Designing a minibinder against a mixed strand-and-helix face of a viral-type capsid protein

The target is a major capsid protein from Pseudomonadota, and the sequence used here may be only one domain of it. Proteins of this class build the shells that enclose viral genomes. The binder is a minibinder of 64 residues. The chemical problem is that the site offers no single kind of surface: exposed strand backbone, greasy side chains, acidic groups and a few basic ones lie close together, so neighbouring binder positions face quite different demands. Structures and outcomes alike are computed, the outcomes by comparing how a prediction model scores the interface of each version, and nothing here has been measured.

Target sequence: MTQLLNLGQARVVDPILTTIVQGYTNGELVGNFLFPVVPVEVSGGKVIQFGKEAFQLYDTQRAPGGRAARINAGYQGVPYALENHGLDAQVPDEISRDAQRVPGIDLAKVYIKTVQDSLGLGVEVAQATMARDATKYDANHKLALAGTAKWSDPSSDPAANVNAGREAIRASTGRYPNTLLLSAMAFTALRFHPKILEKFKYTSSASITEDMLAKYFNVDRVVVGGAVKADDKGNFTDVWGADAVLAYVPIRAGNLSEATKVGATIQQPSYGYTYTMRGHPNVEQPYRDNPSRSWVYGLNWERAPVLSGITSGFLFQTVA

Starting binder sequence: SREKILFMPRGAYAFVKPEGYAILFYDGRRYALRAKDVEELIRREPPEMRRHLEILLRLVREMS

Computed backbone of the complex, before any changes:
């Protein structure tokens, strides 16, 4: 009996197309700064949940006898399952032929960019949906702004709001947060805020930058999420809404090779992680769809963003 | 089901969402389309687009 090779069962990867897809970046996508990527070898397992004790730094002065203090980490295993949020790119024969013949425009780059933007947006939406879910945060780890308290109002005090969030995280975990993610609306409100402009009035005439806001709020980094998504009516909405998120994400968590070593279940305490199948995103070898006279390119991204250390986060809702 | 991208003539393309609708980029405009909206486009668009709109219709129906 001849067994037909099912591409879904064998899933041959195209290494050239995979390299092209993995080499693309989009500066509007910032969710990985809250949810650093961790490659995994299996599609299911347990996520480390970090309790507030896992973030605490014990005194590094010598213990009795001059030894360094130990750090105890509180771990819990929470099940996860990677979801395949890849896509199929379907290219009818007429389109492939025409793309090769248009002078002055590389339509292959347009197709690759369109596919890559869609893959990245899907991850960003999942990350933002988790981070913006106020039900995930304790009452003292969130703040909804309204009226004249919004950062878009000149009488507001963004420094006081962010400092209260920094103190809430410190009081819960013993660590100050190092990362502030701003929606585009929040960033616009802050960069034109009179109190912030006054603080920097003697610098160059350049506009307020993310680095200047990082200094203003006393965090290591400020990142701005500018992504938009379409709803089922065709309206575009901001993926990060009018929100901001303050979190502790350790610098080494951005170094994925450290997170994937032997004992990969031992991860640094972090607000979040994005678990991703190793080698994803990838591109399967194309297959023929005869009824539509098309080539179909399967792109895979098996991933699961998770909130692994929610006590190290603070949500600012509707700040603009 | 996975999200799909269908490339189409005249520089058009459509995202087919798992929720059973499409976002069509066509002629510099964006359209949110359910199956009934695609059926109407098939009736009014030029013949060169019809085959591809029929593919789009099938994809939207399969996602629902």
């Amino acid at each position: 009996m001849t067994q037909l090779l099912n591409l879904g069962q064998a899933r041959v990867v195209d290494p050239i197309l995979t390299t092209i897809v993995q080499g693309y970046t989009n500066g509007e996508l910032v969710g990985n700064f809250l949810f650093p990527v961790v490659p995994v070898e299996v599609s299911g397992g347990k996520v480390i949940q970090f309790g507030k004790e896992a973030f605490q730094l014990y005194d590094t002065q010598r213990a009795p006898g001059g030894r360094a203090a130990r750090i105890n980490a509180g771990y819990q295993g929470v099940p996860y399952a990677l979801e395949n949020h890849g896509l199929d790119a379907q290219v009818p024969d007429e389109i492939s032929r025409d793309a090769q013949r248009v002078p002055g425009i590389d339509l292959a780059k347009v197709y690759i960019k369109t596919v890559q933007d869609s893959l990245g947006l899907g991850v960003e939406v999942a990350q933002a949906t988790m981070a913006r879910d106020a039900t995930k945060y304790d009452a003292n780890h969130k703040l909804a702004l309204a009226g004249t308290a919004k950062w878009s109002d000149p009488s507001s005090d963004p420094a006081a709001n962010v400092n209260a969030g920094r103190e809430a995280i410190r009081a819960s975990t013993g660590r100050y947060p190092n990362t502030l993610l701003l929606s585009a609306m929040a960033f616009t409100a802050l960069r034109f805020h009179p109190k912030i402009l006054e603080k920097f009035k003697y610098t160059s005439s350049a506009s307020i930058t993310e680095d200047m806001l990082a200094k203003y709020f006393n965090v290591d980094r400020v990142v701005v999420g500018g992504a938009v998504k379409a709803d089922d009516k065709g309206n575009f909405t901001d993926v990060w809404g009018a929100d901001a998120v303050l979190a502790y994400v350790p610098i080494r968590a951005g170094n994925l090779s450290e997170a994937t070593k032997v004992g990969a279940t031992i991860q640094q305490p972090s607000y979040g992680y994005t678990y991703t199948m190793r080698g994803h995103p990838n591109v399967e070898q194309p297959y023929r769809d005869n009824p539509s006279r098309s080539w179909v390119y399967g792109l895979n991204w098996e991933r699961a963003p998770v909130l692994s250390g929610i006590t190290s986060g603070f949500l600012f809702q509707t700040v603009a | 089901s996975r999200e799909k991208i269908l490339f189409m003539p005249r520089g058009a393309y459509a995202f087919v969402k798992p929720e059973g609708y499409a976002i069509l980029f066509y002629d510099g405009r964006r359209y949110a389309l359910r199956a009934k909206d695609v059926e109407e486009l098939i009736r009014r668009e030029p013949p060169e687009m019809r085959r591809h709109l029929e593919i789009l219709l099938r994809l939207v129906r399969e996602m629902s």

In the starting model, the binder's first strand lies along the target strand that runs from L87 to P92, and backbone hydrogen bonds join binder I5 and F7 to target D88 and Q90. Binder I5 and F7 also reach a hydrophobic patch that includes target L87, I95, Y111 and V115. Around this core the target is charged. Its D88 and E94 meet binder arginines and a lysine, and a second acidic spot, D231 and D232, lies near the binder's third and fourth strands. Each variant below is built on the working design, meaning the best version reached so far.

1. The first variant makes the change A32->W on the binder's fourth strand. The alanine is small and rests against target K233, with little else in reach. The variant is expected to be a stronger binder than the starting design, and it becomes the working design. W32 now lies against target D232, K233 and G234, and its side chain hydrogen-bonds to the backbone of D231. The likely reason is size: a broad aromatic ring that also carries a polar N-H can cover more of this loop than a methyl group can.

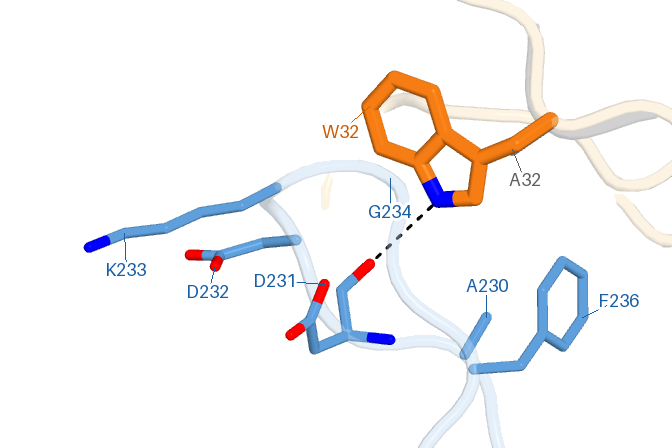
Binder change A32->W beside target residues A230, D231, D232, K233, G234 and F236, with the old side chain in gray, the new one in orange and the target's residues in blue. In every panel, a dashed line is a polar contact in that particular model; the text counts only contacts that most of the models share.

2. Next comes K4->R, on the binder's first strand. The lysine forms a salt bridge with target D88 and has no other steady contact. The predicted effect is positive, and arginine is carried forward at this position. R4 keeps the salt bridge and adds hydrogen bonds to target Q90 and Y287, while also lying against D88 and Q90. Both side chains are positively charged, so the gain probably comes from arginine's larger head group, which can form more hydrogen bonds at once.

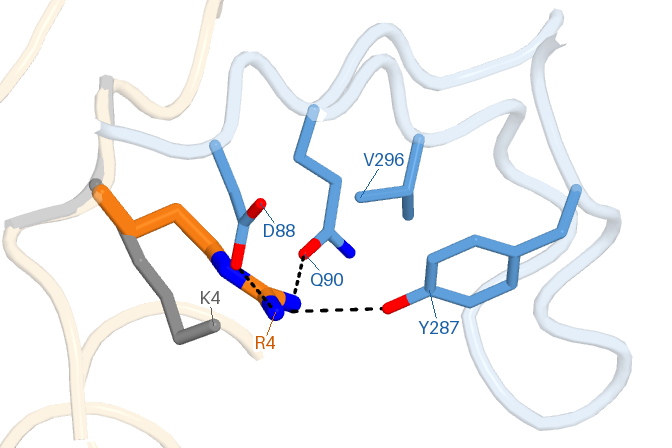
Binder change K4->R, with target residues D88, Q90, Y287 and V296.

3. Two phenylalanines are replaced together, F15->N on the second strand and F25->N on the third. F15 sits against target S118, a small polar residue, whereas F25 has no steady contact with the target. This variant is expected to be a stronger binder than the working design and takes its place. N15 hydrogen-bonds to S118, which suits a polar partner better than a phenyl ring does, and N25 still touches nothing. Elsewhere W32 gains contact with target F236, while binder Y21 loses a hydrogen bond to the backbone of D231. Because the two changes arrive together, their shares cannot be separated.

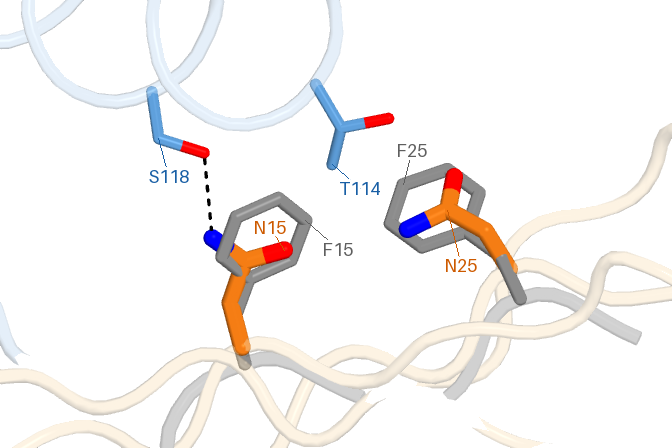
Binder changes F15->N and F25->N, with target residues T114 and S118.

4. The change I5->A falls in the middle of the binder's first strand. I5 fills a space beside target L87, T114 and V115, and its backbone pairs with D88 and Q90. The variant is expected to be a weaker binder, so isoleucine stays. A5 keeps both backbone pairings but loses all three side-chain contacts. Since the strand pairing survives, the lost hydrophobic bulk is the probable cause.

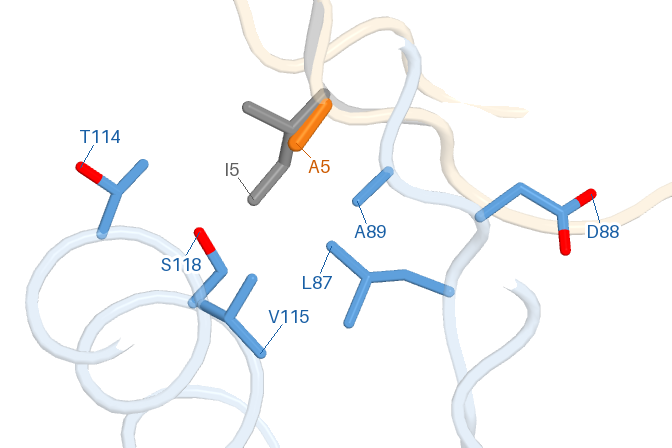
Binder change I5->A, with target residues L87, D88, A89, T114, V115 and S118.

5. Here P9->D, at the end of the first strand, is combined with Y13->R on the second. P9 rests on target I95, and Y13 on target T114. The predicted effect is negative, and the working design stands. D9 gives up I95 and comes near target D98, which is also acidic, while R13 still lies against T114. Binder H52 gains contact with I95, but R2, Y21 and W32 each lose a contact. Placing one acid near another is a plausible part of the problem, though the pair does not show which change matters more.

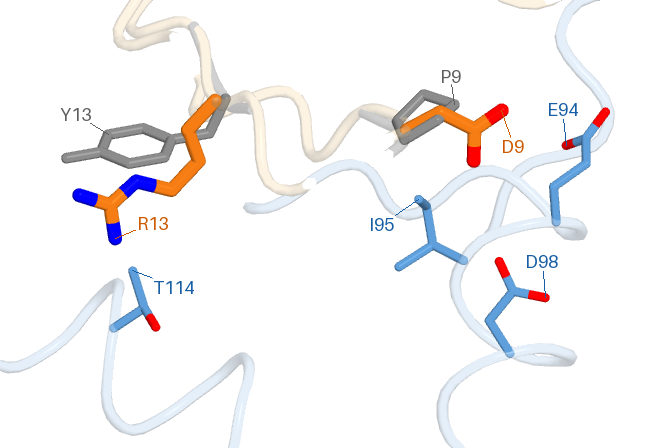
Binder changes P9->D and Y13->R, with target residues E94, I95, D98 and T114.

6. This variant pairs E3->R, in the loop before the first strand, with R30->H on the fourth strand. E3 lies on target L87 and pairs through its backbone with D88; R30 lies against target F236. The variant is expected to be a much weaker binder, and neither change is kept. Yet R3 holds both of E3's contacts and adds a hydrogen bond to S118, and H30 still meets F236. The visible losses are Y21 from D231 and W32 from F236. These contacts do not account for so large a fall, and the two changes remain untangled.

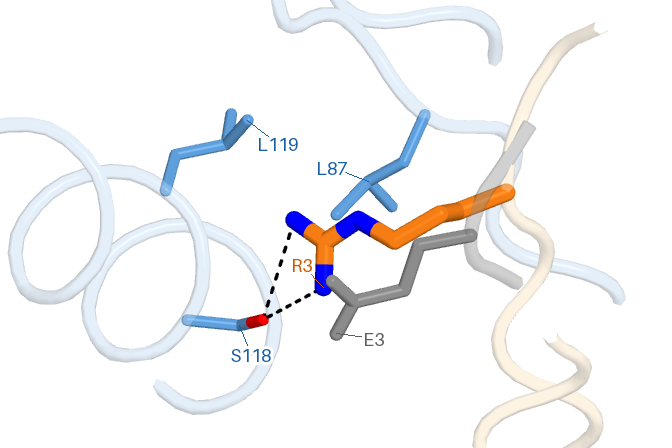
Binder change E3->R, with target residues L87, S118 and L119.

7. The change M8->Y concerns a first-strand residue that comes only marginally close to target I95. The tyrosine variant is expected to be a weaker binder than the working design, which therefore keeps its methionine. Y8 gains no firm contact of its own. Its neighbours lose some: F7 no longer lies against target V91 or I95, and P9 also leaves I95. The bulkier ring may be disturbing the residues on either side of it.

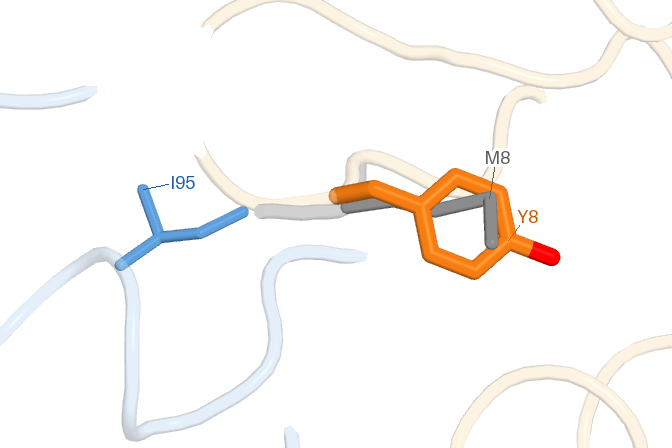
Binder change M8->Y, with target residue I95.

8. With E19->Q, a loop residue loses its negative charge but keeps nearly the same size. E19 has no lasting contact with the target. The predicted effect is close to nil, and the working design is left as it was. Q19 makes no lasting contact either, which fits a position that seems to take little part in the interface.

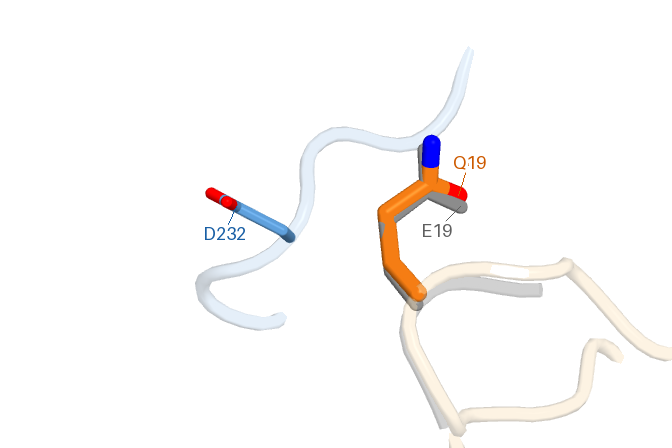
Binder change E19->Q, with target residue D232.

9. The change I55->V trims one carbon from a residue on the binder's second helix. I55 lies against target S292. The variant is predicted to be practically level with the working design, and isoleucine is retained. V55 still covers S292, although F7 loses its contact with I95. Valine is nearly as large and just as greasy, which probably explains why so little changes.

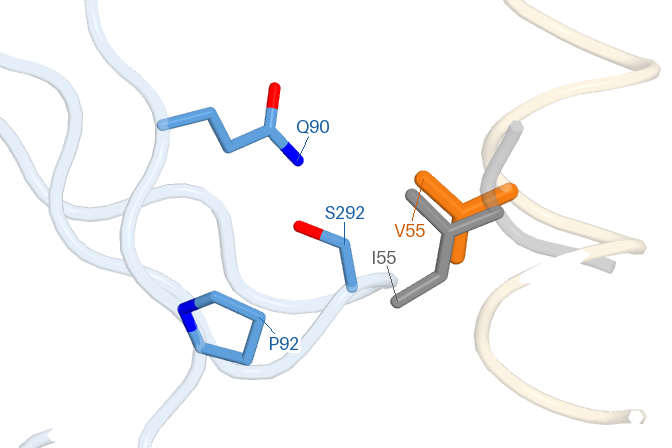
Binder change I55->V, with target residues Q90, P92 and S292.

10. Further along the same helix, L59->K swaps a hydrophobic side chain for a charged one. L59 only grazes target Q90. No real difference is predicted, and the leucine remains. K59 has no steady contact with the target, so the little that L59 offered appears to count for little.

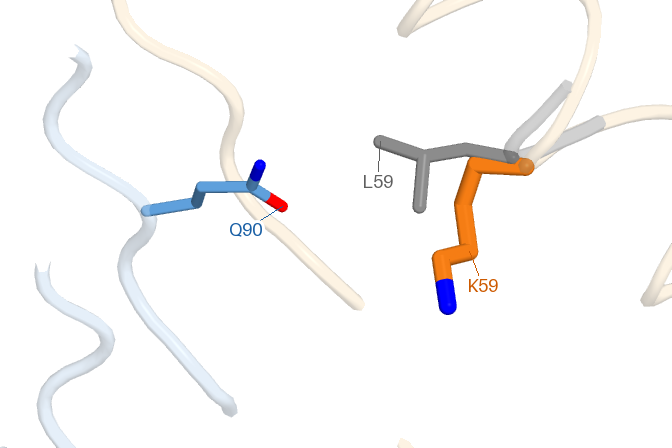
Binder change L59->K, with target residue Q90.

11. Position 5 is changed again, now as I5->K, together with Y13->L. I5 covers target L87, T114 and V115 and pairs through its backbone with D88 and Q90, while Y13 lies on T114. The predicted effect is strongly negative, and the working design is unchanged. K5 keeps its backbone pairing and its contacts with T114 and V115, and even gains a hydrogen bond to S118, but it leaves L87. L13 is only marginally near T114. Binder R2 also leaves L87 for a salt bridge with target E284, and N15 loses S118. A charge set among hydrophobic residues is a likely contributor, with the share of Y13->L unknown.

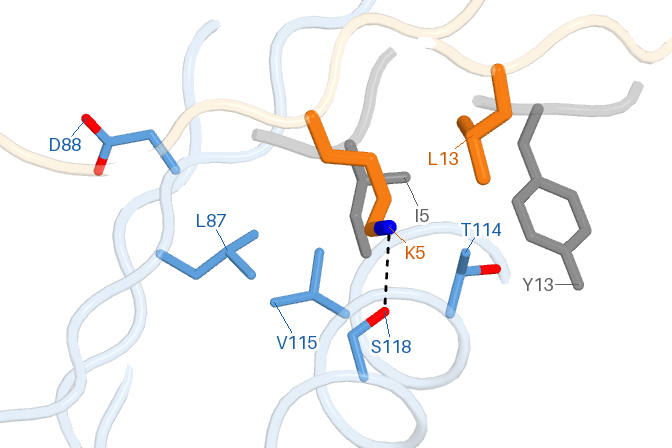
Binder changes I5->K and Y13->L, with target residues L87, D88, T114, V115 and S118.

12. Two hydrophobic residues change in M8->L and I55->A. M8 sits at the margin of target I95, and I55 covers S292. This variant is expected to be a weaker binder and is set aside. L8 stays at the margin, A55 scarcely reaches S292, and F7 loses I95. That last loss also accompanies I55->V, where the prediction hardly moves, so it is a poor explanation by itself. The shortened side chain at 55 is a more plausible one, but M8->L could contribute.

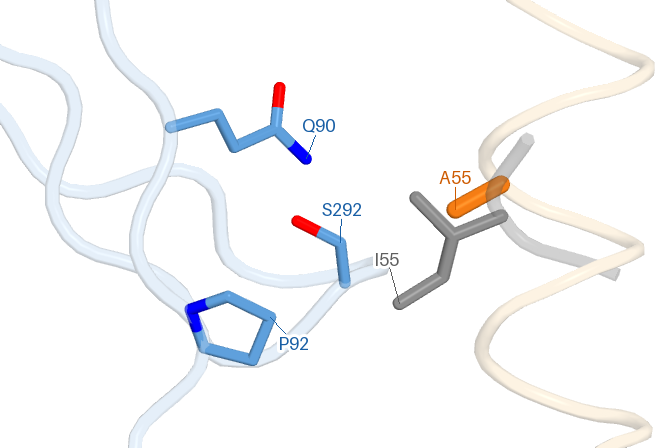
Binder change I55->A, with target residues Q90, P92 and S292.

13. In this variant W32->A restores the starting residue on the fourth strand, and I55->A is made alongside it. W32 touches target D232, K233, G234 and F236 and hydrogen-bonds to the backbone of D231; I55 covers S292. The predicted effect is negative, and both original side chains stay. A32 and A55 keep only marginal contacts, and L6, F7 and P9 on the first strand each lose one as well. Lost bulk at both places is the simplest reading. The reverse change, A32->W, is favoured when made alone, so position 32 probably bears part of the cost.

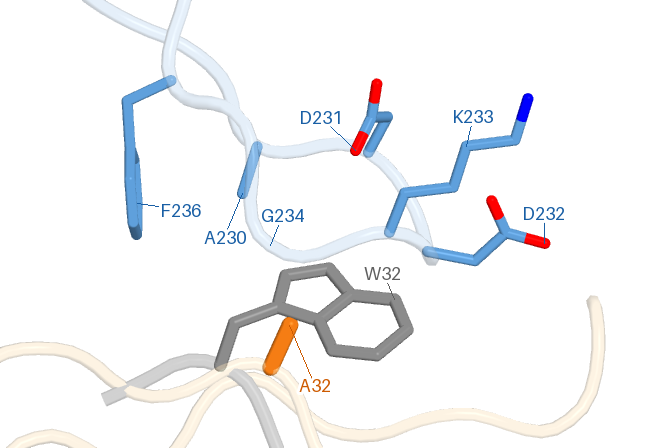
Binder change W32->A, with target residues A230, D231, D232, K233, G234 and F236.

14. The changes N15->T and R51->E are made together. N15 hydrogen-bonds to target S118. R51, on the second helix, forms a salt bridge with E94, hydrogen-bonds to the backbone of S292 and lies against R293 despite the like charge. The variant is expected to be a weaker binder, so the working design holds. T15 has no steady contact, and E51 now faces E94, acid against acid. That reversal of charge is a reasonable suspect, though the lost hydrogen bond at 15 may matter too.

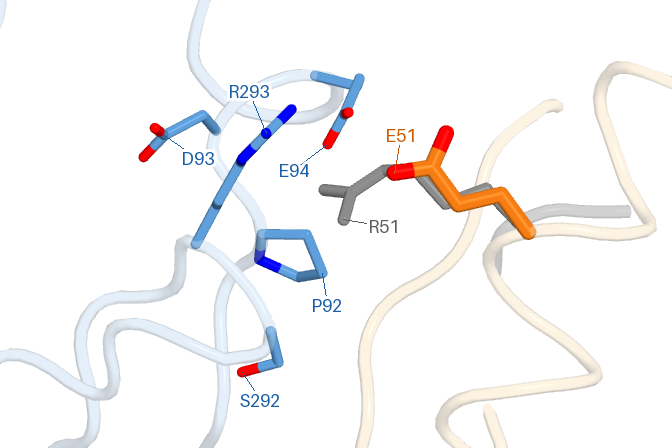
Binder change R51->E, with target residues P92, D93, E94, S292 and R293.

15. R4->K returns the first strand to its starting residue and is joined by Y13->I. R4 holds target D88 in a salt bridge and hydrogen-bonds to Q90 and Y287; Y13 lies on T114. A weaker binder is predicted, and neither change is adopted. K4 keeps only the salt bridge, while I13 still lies on T114. The result agrees with the gain predicted for K4->R alone, and the lost hydrogen bonds are a likely cause, but Y13->I may add to it.

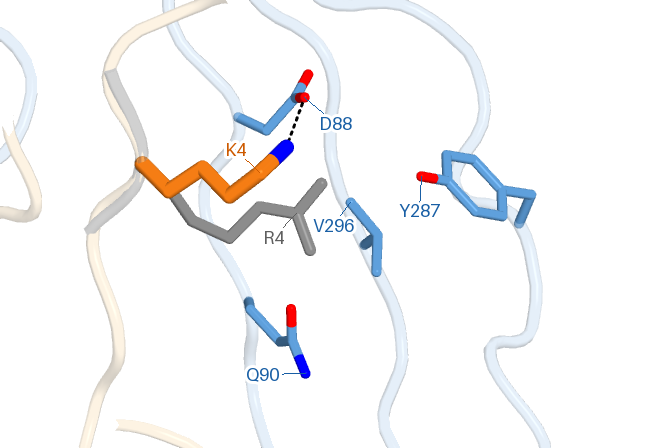
Binder change R4->K, with target residues D88, Q90, Y287 and V296.

16. R30->E reverses the charge of a fourth-strand residue that lies against target F236. The predicted effect is negative, and arginine stays. E30 still meets F236, so the direct contact explains nothing. Instead, Y21 leaves D231 and D232, and W32 loses its hydrogen bond to the backbone of D231. A new negative charge on a side of the binder that meets two target acids is a plausible reason.

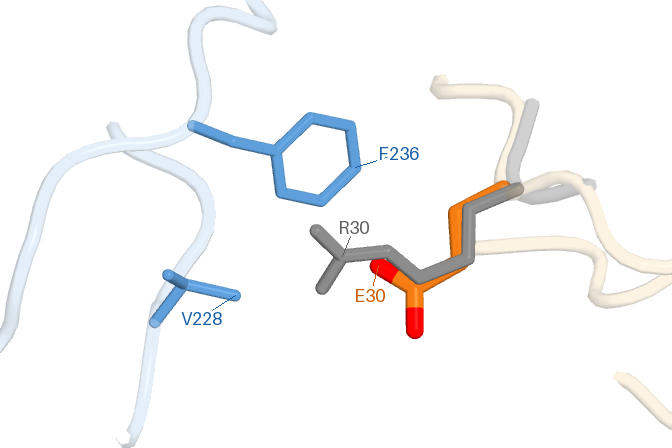
Binder change R30->E, with target residues V228 and F236.

17. The changes R2->A and R51->E are combined. R2 lies on target G86 and L87, forms a salt bridge with D88, and hydrogen-bonds to N300 and to the backbone of L87 and L299. R51 bridges E94 and hydrogen-bonds to the backbone of S292. The variant is expected to be a weaker binder and is not carried forward. A2 keeps only marginal contacts, while E51 gains a salt bridge with R293 but sits near the like charge of E94. Losing two arginines beside target acids is the probable reason, with their shares unresolved.

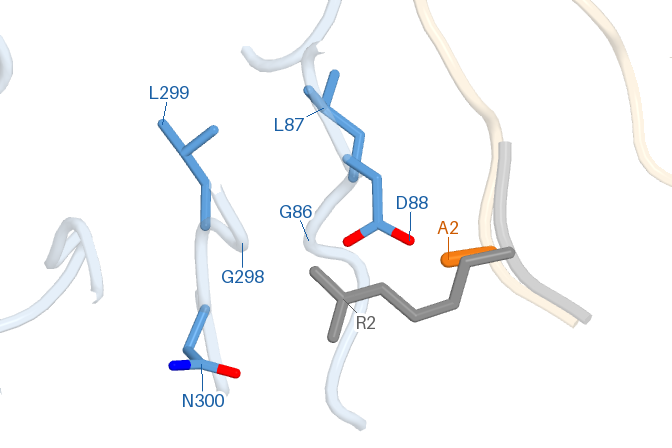
Binder change R2->A, with target residues G86, L87, D88, G298, L299 and N300.

The best design overall is therefore the one that carries K4->R, F15->N, F25->N and A32->W. It is expected to be a much stronger binder than the starting design, and its modelled interface is confident.

Final binder sequence: SRERILFMPRGAYANVKPEGYAILNYDGRRYWLRAKDVEELIRREPPEMRRHLEILLRLVREMS

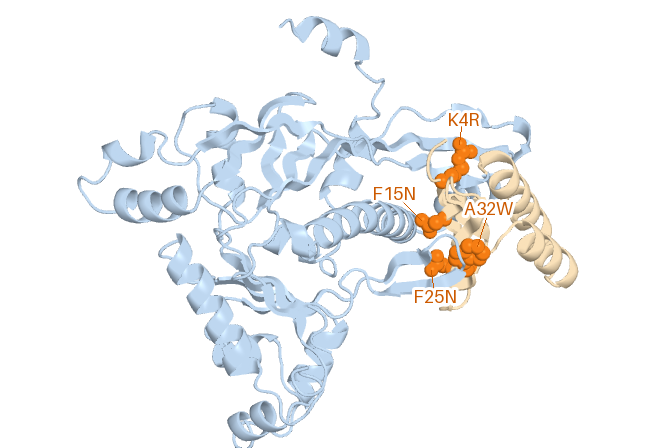
The whole final complex, with the target in pale blue, the binder in pale orange and the side chains that differ from the start shown as orange spheres.

Taken together, the predictions favor a binder that matches each part of this face with its own chemistry. The first strand carries much of the interface. Position 5 needs a hydrophobic side chain of isoleucine's size against target L87, T114 and V115, since alanine is disfavoured alone and lysine is disfavoured in combination. Position 4 favours arginine over lysine, because it can serve D88, Q90 and Y287 together. Position 8 is better without tyrosine's bulk.

Near target D231 to F236, position 32 favours tryptophan over alanine, and position 30 is better positive than negative. Arginines at 2 and 51 suit the acids D88 and E94, although their replacements were tested only in combination. Asparagine at 15 fits S118, with the same reservation. On the second helix, position 55 tolerates valine, while alanine appears too small in both pairings that include it. Positions 19 and 59 look permissive.

What to avoid follows from the same pattern: acids facing target acids, charge buried in the hydrophobic patch, and small residues where the target offers a broad surface. Changes at 3, 9 and 13 also accompany weaker predictions, but always alongside another change, so keeping the original residues there is a cautious choice, not an established rule.